The target is the bacterial cell division protein ZapA.

Target sequence: MSASHEITLMGRGFRIRSEDDPRHVQAIADYVNGKLEELSDGQPGVGNQQVLLMTSLNLADELFKLRAEHVALKERIRATSRSLLARLVN

Starting binder, a nanobody numbered sequentially along its chain: QVQLVESGGGLVQAGGSLRLSCAASGRTSDITILGWFRQAPGKERDIVAAILKYTGGTYYADSVKGRFTISRDNAKNTVYLQMNSLKPEDTAVYYCNAIVRDSRTGRLKFSWGQGTQVTVSS

Structure prediction before any mutation:
């Protein structure tokens, strides 16, 4: 069911339509705003555009790290499953 | 705590080159992005270039693409900015910058060096 959600980013309101759980949409907004606030706090002479850019780069780099860790985890699980299956077929 | 120390600034003629260095010390494992910002008088600090910890990806401001190159030496915890084909418009204080992620809390903050002056005369 598609619903309209209101969120605030960098002090501006946005209306977003989504079929996702409203709590998930709000959690995304809270997470992003939290990171933006952390970086902008007490920073001399750094504008919002620069904070947004640096936050975006940080999130993207961390996402790629997480993807690599996920792939590595899947390979460890497959290796364990193959070992268990080999013992059962003896 | 992360400490950043810049070097390599100075006066150079238009068309010339400079290489900036930034040595990082302290809790360098907490650094997620290393880069350079610059600030001209009366202006905000603008990003020049950045290098990402996990992917090694690089970002350049449009005004410096093709002229500036960011690189790093992980063994020395040092990042470099090679600045070629310098223009008077590149005149600014250049700040080494890090985004630091606290491993306990996950909180992010900027860490800054003291800045180094680059002056490009016409």
């Amino acid at each position: 069911m598609s619903a309209s959600h209101e969120i605030t980013l960098m002090g501006r309101g946005f209306r977003i339509r989504s079929e996702d759980d409203p709590r998930h949409v709000q959690a995304i907004a809270d997470y992003v705003n939290g990171k933006l606030e952390e970086l902008s706090d007490g920073q001399p002479g750094v504008g919002n555009q620069q904070v947004l850019l640096m936050t975006s780069l940080n999130l993207a780099d961390e996402l790629f790290k997480l993807r690599a860790e996920h792939v590595a985890l899947k390979e460890r699980i497959r290796a364990t499953s193959r070992s268990l299956l080999a013992r059962l077929v003896n | 705590q992360v400490q950043l120390v810049e070097s390599g600034g100075g006066l150079v003629q238009a068309g010339g080159s400079l290489r900036l260095s930034c040595a990082a010390s302290g809790r360098t494992s907490d650094i997620t992005i290393l880069g350079w910002f610059r600030q001209a008088p009366g202006k905000e600090r603008d990003i020049v270039a950045a290098i990402l910890k996990y992917t090694g990806g690089t970002y350049y401001a449009d005004s410096v693409k093709g002229r500036f190159t960011i690189s790093r030496d992980n063994a020395k915890n040092t990042v470099y900015l090679q600045m070629n084909s310098l223009k008077p418009e590149d005149t600014a204080v250049y700040y080494c910058n890090a985004i630091v992620r606290d491993s306990r809390t996950g909180r992010l903050k900027f860490s800054w060096g003291q800045g180094t002056q680059v002056t490009v005369s016409s």

None of these binders has been made or tested, so all structures and binding effects are computed predictions.

## Round 1: L52R/T55F

Is L52R/T55F, in the binder's CDR2 loop, predicted to strengthen its hold on the target?

Result: No, predicted binding gets weaker. Binder L52 packs against target D61, and arginine replaces that contact with a salt bridge while also reaching target F64. Binder T55 hydrogen-bonds to D61 and rests on F64, whereas phenylalanine packs only against target K65. Next door, binder Y54 loses its contacts with D61 and its hydrogen bond to K65.

The salt bridge may be a poor trade for the loop's hydrogen bonds to D61, though neither change can be blamed alone. The starting design remains the running best.

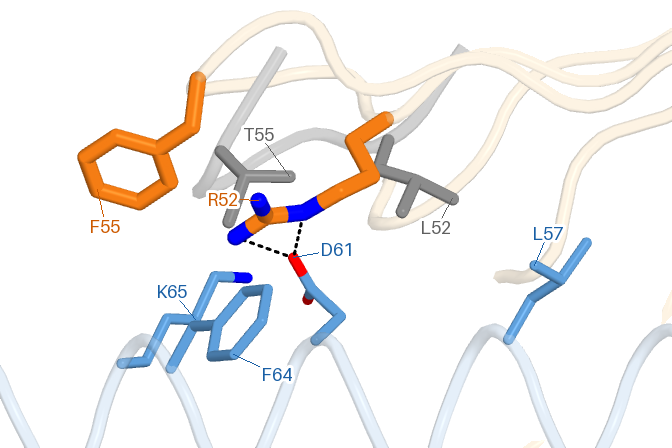
L52R/T55F is shown with target L57, D61, F64 and K65, with old side chains in gray, new ones in orange and target residues in blue. Throughout, dashed lines are the polar contacts of just the one model drawn; a bond that most other predictions lack is treated as absent in the text.

## Round 2: K53S

Compare the CDR2 variant K53S with the running best: which is expected to bind more tightly?

Result: Neither; the predictions look equivalent. Binder K53 makes a backbone hydrogen bond to target D61, while serine only grazes it. Binder Y54 shifts toward target F64, giving up its packing on D61 and its hydrogen bond to K65. The lysine's length and charge seem dispensable, and the change is not kept.

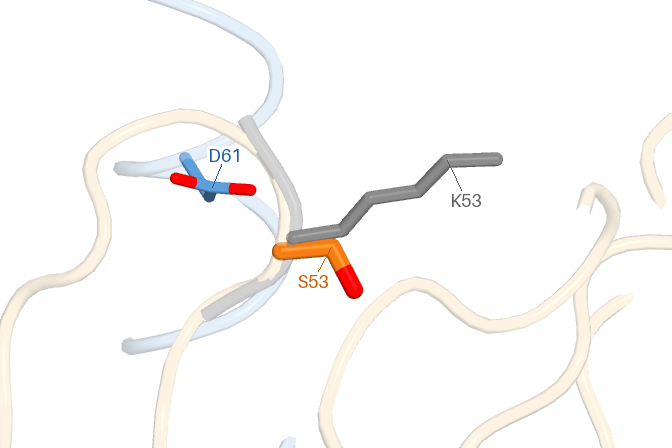
K53S is shown beside target D61.

## Round 3: K53R/I99M

Should K53R/I99M, spanning CDR2 and CDR3, be expected to bind worse than the running best?

Result: No, about the same in the prediction. Arginine at binder position 53 preserves the backbone hydrogen bond to target D61. Binder I99 packs on target L39 and M54, and the longer methionine keeps that hydrophobic contact while extending to N58.

Binder I33 also gains contact with M54, but hydrogen bonds disappear from binder T32, Y54 and G106 to target N58, K65 and K35, respectively. Gains and losses may cancel, and neither change is kept.

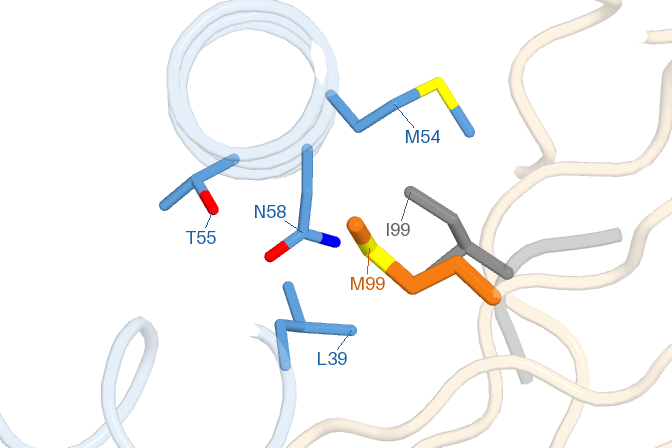
I99M is shown among target L39, M54, T55 and N58.

## Round 4: R107I

Does R107I, in CDR3, tighten the binder's modelled grip?

Result: No, predicted binding stays roughly where it is. Binder R107 packs against target E38 without forming a salt bridge, so uncharged isoleucine can plausibly do the same job, and it retains that contact. Binder Y54 again loses its packing on target D61 and its hydrogen bond to K65, at no evident cost. The running best stands.

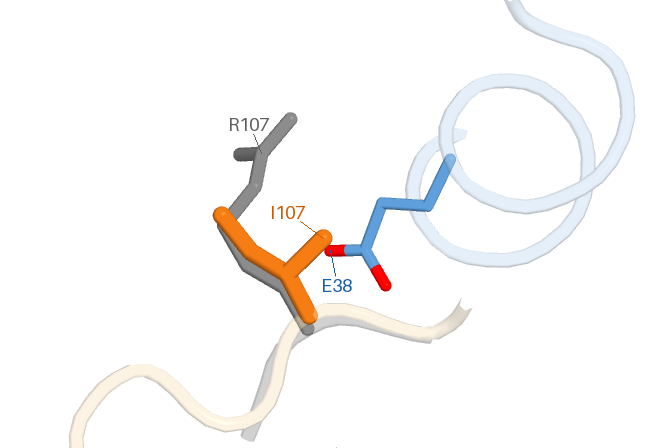
R107I is shown beside target E38.

## Round 5: Y59D

Which is predicted to bind more tightly, the CDR2 variant Y59D or the running best?

Result: The running best, by a wide margin. Binder Y59 lays its aromatic ring against target L53 and L57. With aspartate there, the binder cannot be placed reliably, so its new contacts are unknown. A short, charged side chain probably cannot cover these leucines, and would be costly to strip of water beside them. The change is dropped.

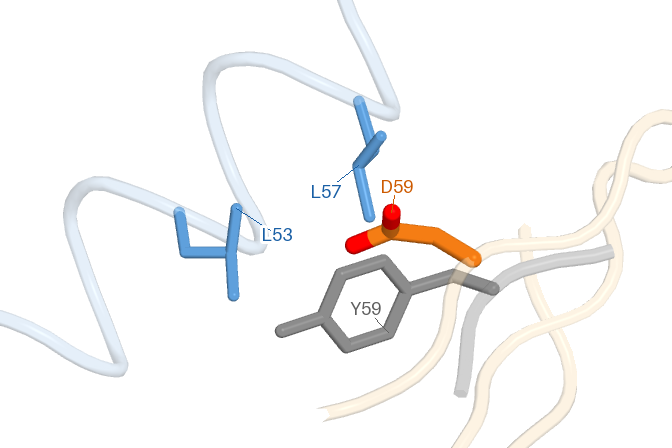
Y59D is shown with target L53 and L57.

## Round 6: K53W/T55N

Would the CDR2 pair K53W/T55N be expected to bind worse than the running best?

Result: Yes, its predicted binding is worse. Tryptophan at binder position 53 loses the backbone hydrogen bond to target D61. Asparagine at 55 hardly meets D61 or F64, where threonine supplies hydrogen bonds and packing. New contacts from binder Y54 to target F64 and from binder I99 to target N58 do not appear to compensate.

Serine at 53 loses the same bond harmlessly in round 2, which casts suspicion on T55N, although tryptophan's bulk could also be responsible. Both changes are dropped.

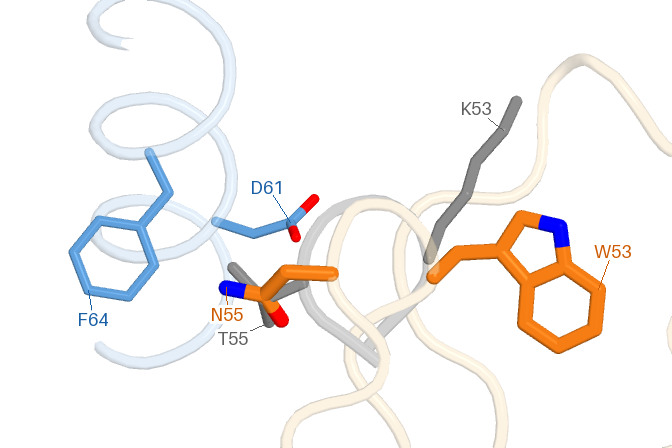
K53W/T55N is shown with target D61 and F64.

## Round 7: K53Q/I99M

Is K53Q/I99M, in CDR2 and CDR3, predicted to strengthen binding?

Result: No, computed binding is about level. Glutamine at binder position 53 gives up the backbone hydrogen bond to target D61, and methionine at 99 again adds target N58 to its contacts with L39 and M54. Binder I33 gains packing on M54 as binder I47 loses it, while binder T32 and G106 lose their hydrogen bonds.

The resemblance to round 3 suggests that a positive charge at 53 matters little. Neither change is kept.

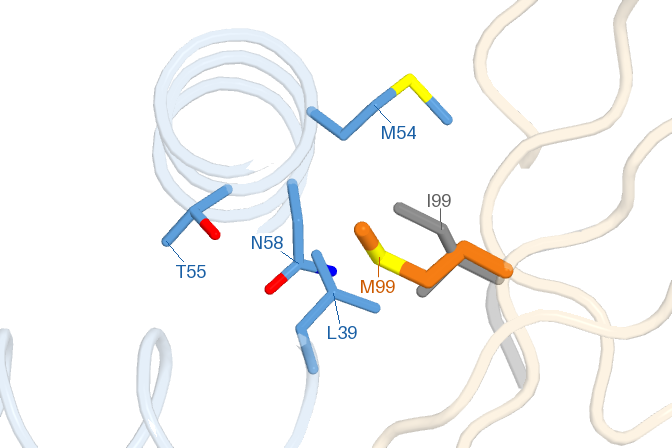
I99M is shown with target L39, M54, T55 and N58.

## Round 8: Y54H/I99L

Set Y54H/I99L, in CDR2 and CDR3, against the running best: which has the stronger predicted binding?

Result: Neither; they look alike. Histidine retains binder Y54's backbone hydrogen bond to target D61 and its packing on D61 and K65. It adds contact with E62 but lacks tyrosine's hydrogen bond to K65. Leucine at binder position 99 covers target L39, M54 and N58, as methionine does.

Binder R107 also forms a salt bridge with target E38, yet there is no net gain. Position 99 seems to accept several similarly sized hydrophobic residues. The running best is unchanged.

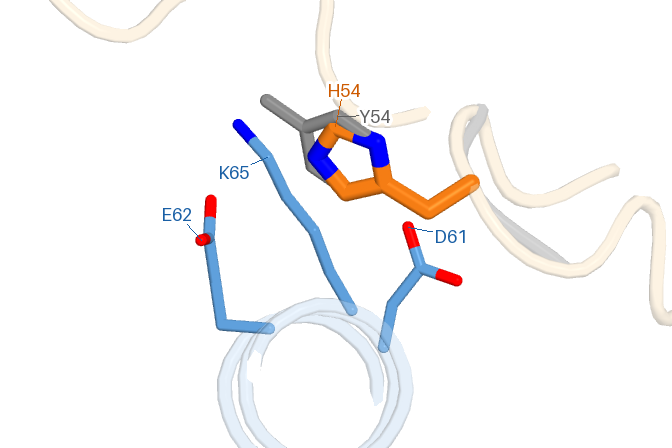
Y54H is shown with target D61, E62 and K65.

## Round 9: G106E/R107K

Should the CDR3 pair G106E/R107K be expected to weaken binding?

Result: No, the prediction is about the same. Binder G106 makes a backbone hydrogen bond to target K35, whereas glutamate only brushes K35 and E38, forming no salt bridge. Lysine at 107 packs on E38 as arginine does. This stretch of the loop appears tolerant, and neither change is kept.

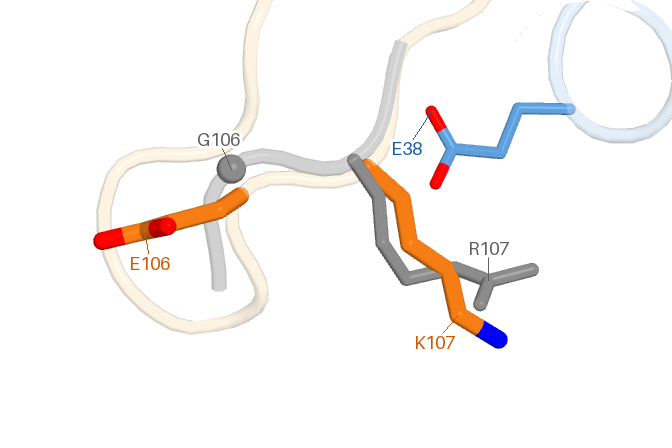
G106E/R107K is shown beside target E38.

## Round 10: R107S

Does R107S, in CDR3, improve the binder's predicted hold?

Result: No, predicted binding hardly moves. Serine largely gives up binder R107's packing against target E38. Elsewhere, binder Y54 trades its D61 packing and K65 hydrogen bond for contact with target F64 and A68. With isoleucine, lysine and serine all tolerated, the side chain at 107 probably contributes little. The running best stays.

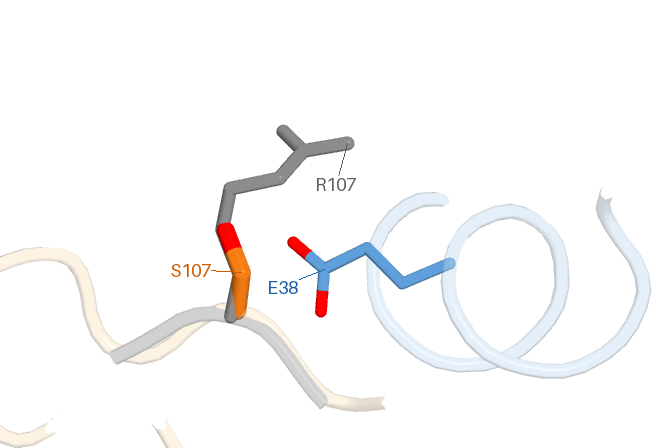
R107S is shown with target E38.

## Round 11: Y54H/K109H

Between Y54H/K109H, in CDR2 and CDR3, and the running best, which is modelled to bind more tightly?

Result: Neither; the two are comparable. Histidine at binder position 54 again keeps the backbone hydrogen bond to target D61 and the packing on D61 and K65, without the hydrogen bond to K65. Binder K109 only skims target E38 and L39, and its replacement only skims L39, so there is probably little to lose there. Neither change is kept.

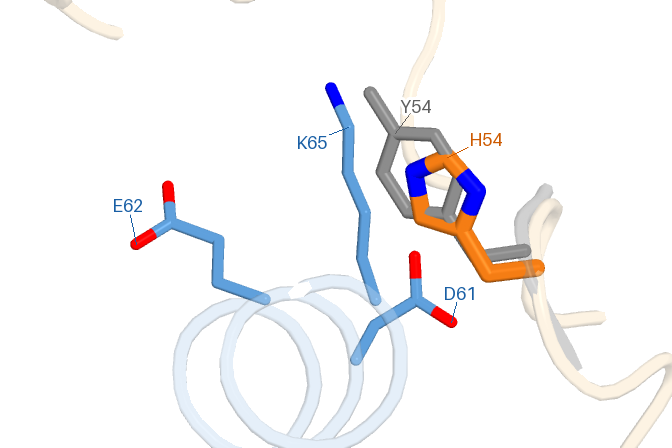
Y54H is shown beside target D61, E62 and K65.

## Round 12: Y54F

Is Y54F, in CDR2, expected to bind worse than the running best?

Result: No, predicted binding is much the same. Removing binder Y54's hydroxyl eliminates the hydrogen bond to target K65. The ring moves from D61 to lie against F64, K65 and A68, and binder L52 gains contact with target L57.

Tyrosine, histidine and phenylalanine all keep the backbone hydrogen bond to D61, which may matter more than the choice of ring. The change is not kept.

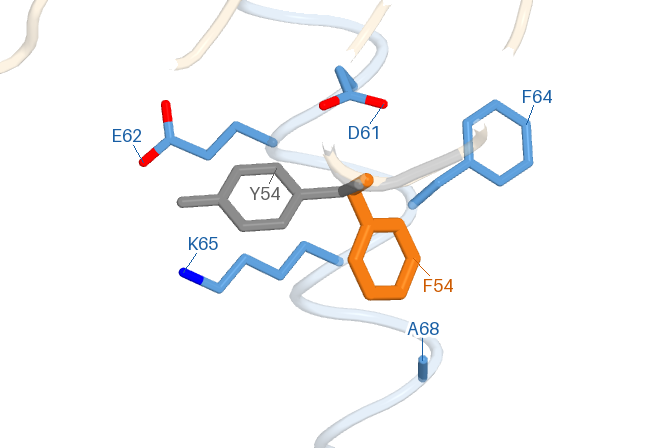
Y54F is shown with target D61, E62, F64, K65 and A68.

## Round 13: I33V/L52P

Is I33V/L52P, in CDR1 and CDR2, predicted to strengthen the binder's hold?

Result: Yes, predicted binding is stronger. Binder I33 packs on target L57 and N58, and the smaller valine touches M54 as well. Proline at 52 keeps leucine's contact with target D61. Binder Y54, T55 and I99 gain packing on target F64, D61 and N58, respectively. Meanwhile, Y54 loses its D61 packing and K65 hydrogen bond, and binder Y59 loses contact with L57.

Proline may stiffen CDR2 in a useful shape, and valine may allow a closer fit, but the credit cannot be divided. Both are carried forward in the new running best.

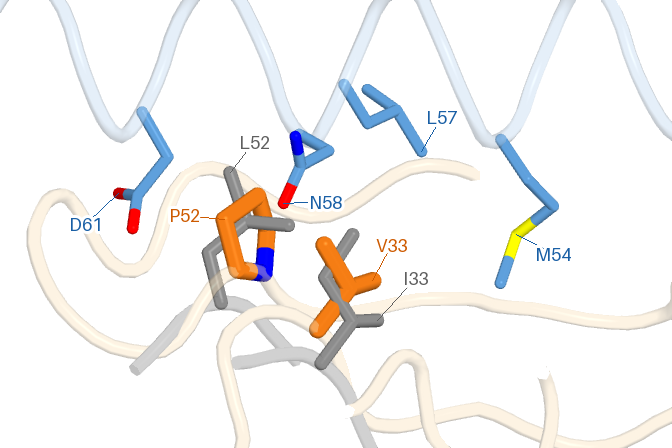
I33V/L52P is shown with target M54, L57, N58 and D61.

## Round 14: F110K

Compare F110K, in CDR3, with the running best: which is expected to bind more tightly?

Result: The running best, by far. Binder F110 packs against target L39, Q43 and M54, a mostly hydrophobic patch. The lysine variant yields no trustworthy bound arrangement. Losing the broad ring is a likely cause, and putting a charge against this patch could add to the cost. The change is dropped.

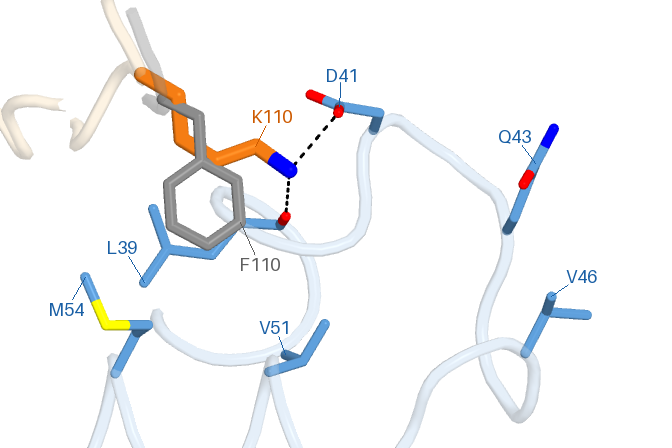
F110K is shown among target L39, D41, Q43, V46, V51 and M54.

## Round 15: P52R/F110L

Should P52R/F110L, in CDR2 and CDR3, be expected to bind worse than the running best?

Result: Yes, far worse in the prediction. Binder P52 rests on target D61, and binder F110 on target L39, Q43 and M54. With both replaced, the binder's position is too uncertain to assign contacts.

Leucine may be too small to stand in for the ring, but arginine at 52 also appears in the weaker variant of round 1, so either could be responsible. Neither is kept.

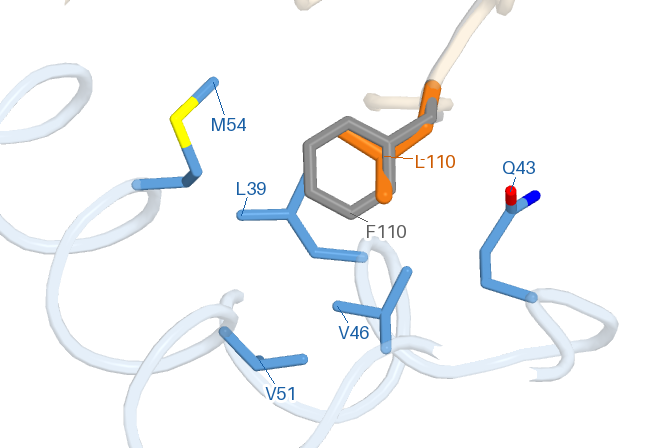
F110L is shown with target L39, Q43, V46, V51 and M54.

## Round 16: L108D

Does L108D, in CDR3, strengthen predicted binding?

Result: Yes, the modelled hold is stronger. Binder L108 packs on target K35, L39 and N58 and makes a backbone hydrogen bond to E38. Aspartate keeps that bond and the L39 contact, while forming a salt bridge with K35 and a hydrogen bond to N58. Elsewhere, binder Y59 regains target L57, binder V33 loses M54 and L57, and binder I47 loses packing on Q50.

The new polar partnerships apparently outweigh repulsion from the nearby E38. Unlike at position 59, aspartate here has neighbors that can satisfy its charge. L108D joins the running best.

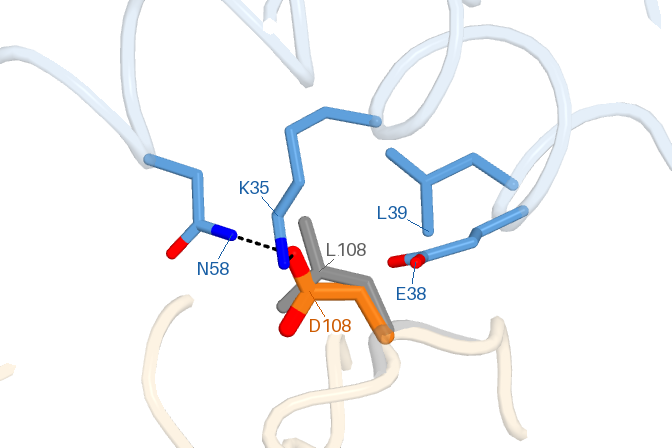
L108D is shown with target K35, E38, L39 and N58.

## Round 17: F110G

Which is predicted to bind more tightly, the CDR3 variant F110G or the running best?

Result: The running best, by a large margin. Without binder F110's ring, glycine loses target M54 and scarcely reaches L39 and Q43. Binder V33, I47 and W112 gain packing on target M54, Q50 and Q43, respectively, while binder E44 loses target G45.

Because glycine adds no charge, the missing ring seems enough to explain the loss, in keeping with the other variants at 110. The change is dropped.

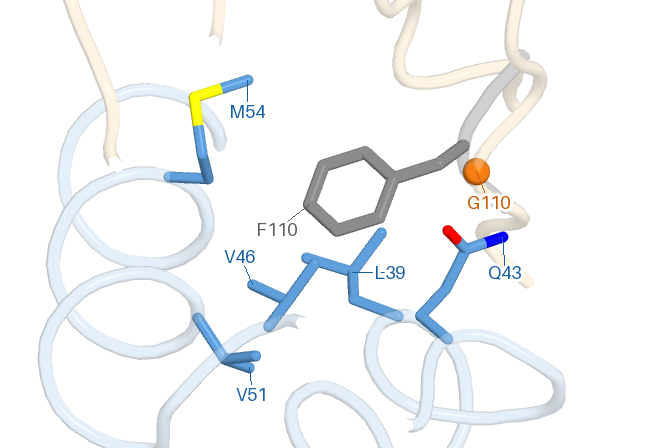
F110G is shown among target L39, Q43, V46, V51 and M54.

## What ZapA wants from a binder

The best design overall carries I33V/L52P/L108D. It is predicted to bind far better than the starting design, with moderate confidence in the modelled interface.

Final sequence: QVQLVESGGGLVQAGGSLRLSCAASGRTSDITVLGWFRQAPGKERDIVAAIPKYTGGTYYADSVKGRFTISRDNAKNTVYLQMNSLKPEDTAVYYCNAIVRDSRTGRDKFSWGQGTQVTVSS

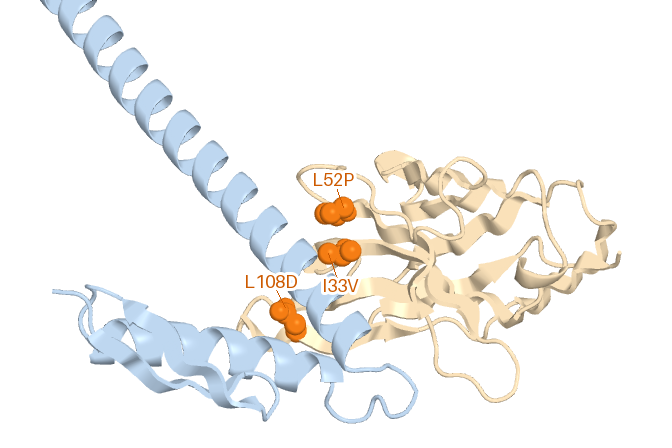
The final complex is shown with the target in pale blue, the binder in pale orange and side chains that differ from the start as orange spheres.

The predictions favor aromatic cover for the target's hydrophobic patches: binder F110 on L39, Q43 and M54, and binder Y59 on L53 and L57. Between these, a medium-sized hydrophobic residue suits binder position 99. Binder framework residues F37, E44, R45, I47 and W112 also meet the target, but their importance is untested.

At polar sites, the predictions favor aspartate at binder position 108, facing target K35 and N58. They also favor valine at 33 together with proline at 52, in a CDR2 that keeps T55 and the backbone of position 54 hydrogen-bonded to target D61. Binder positions 53, 106, 107 and 109 tolerate several changes without gain, as does the ring at 54.

The predictions argue most strongly against removing the ring at 59 or 110. Arginine at 52 and replacements of T55 also deserve caution, although they appear only in paired changes.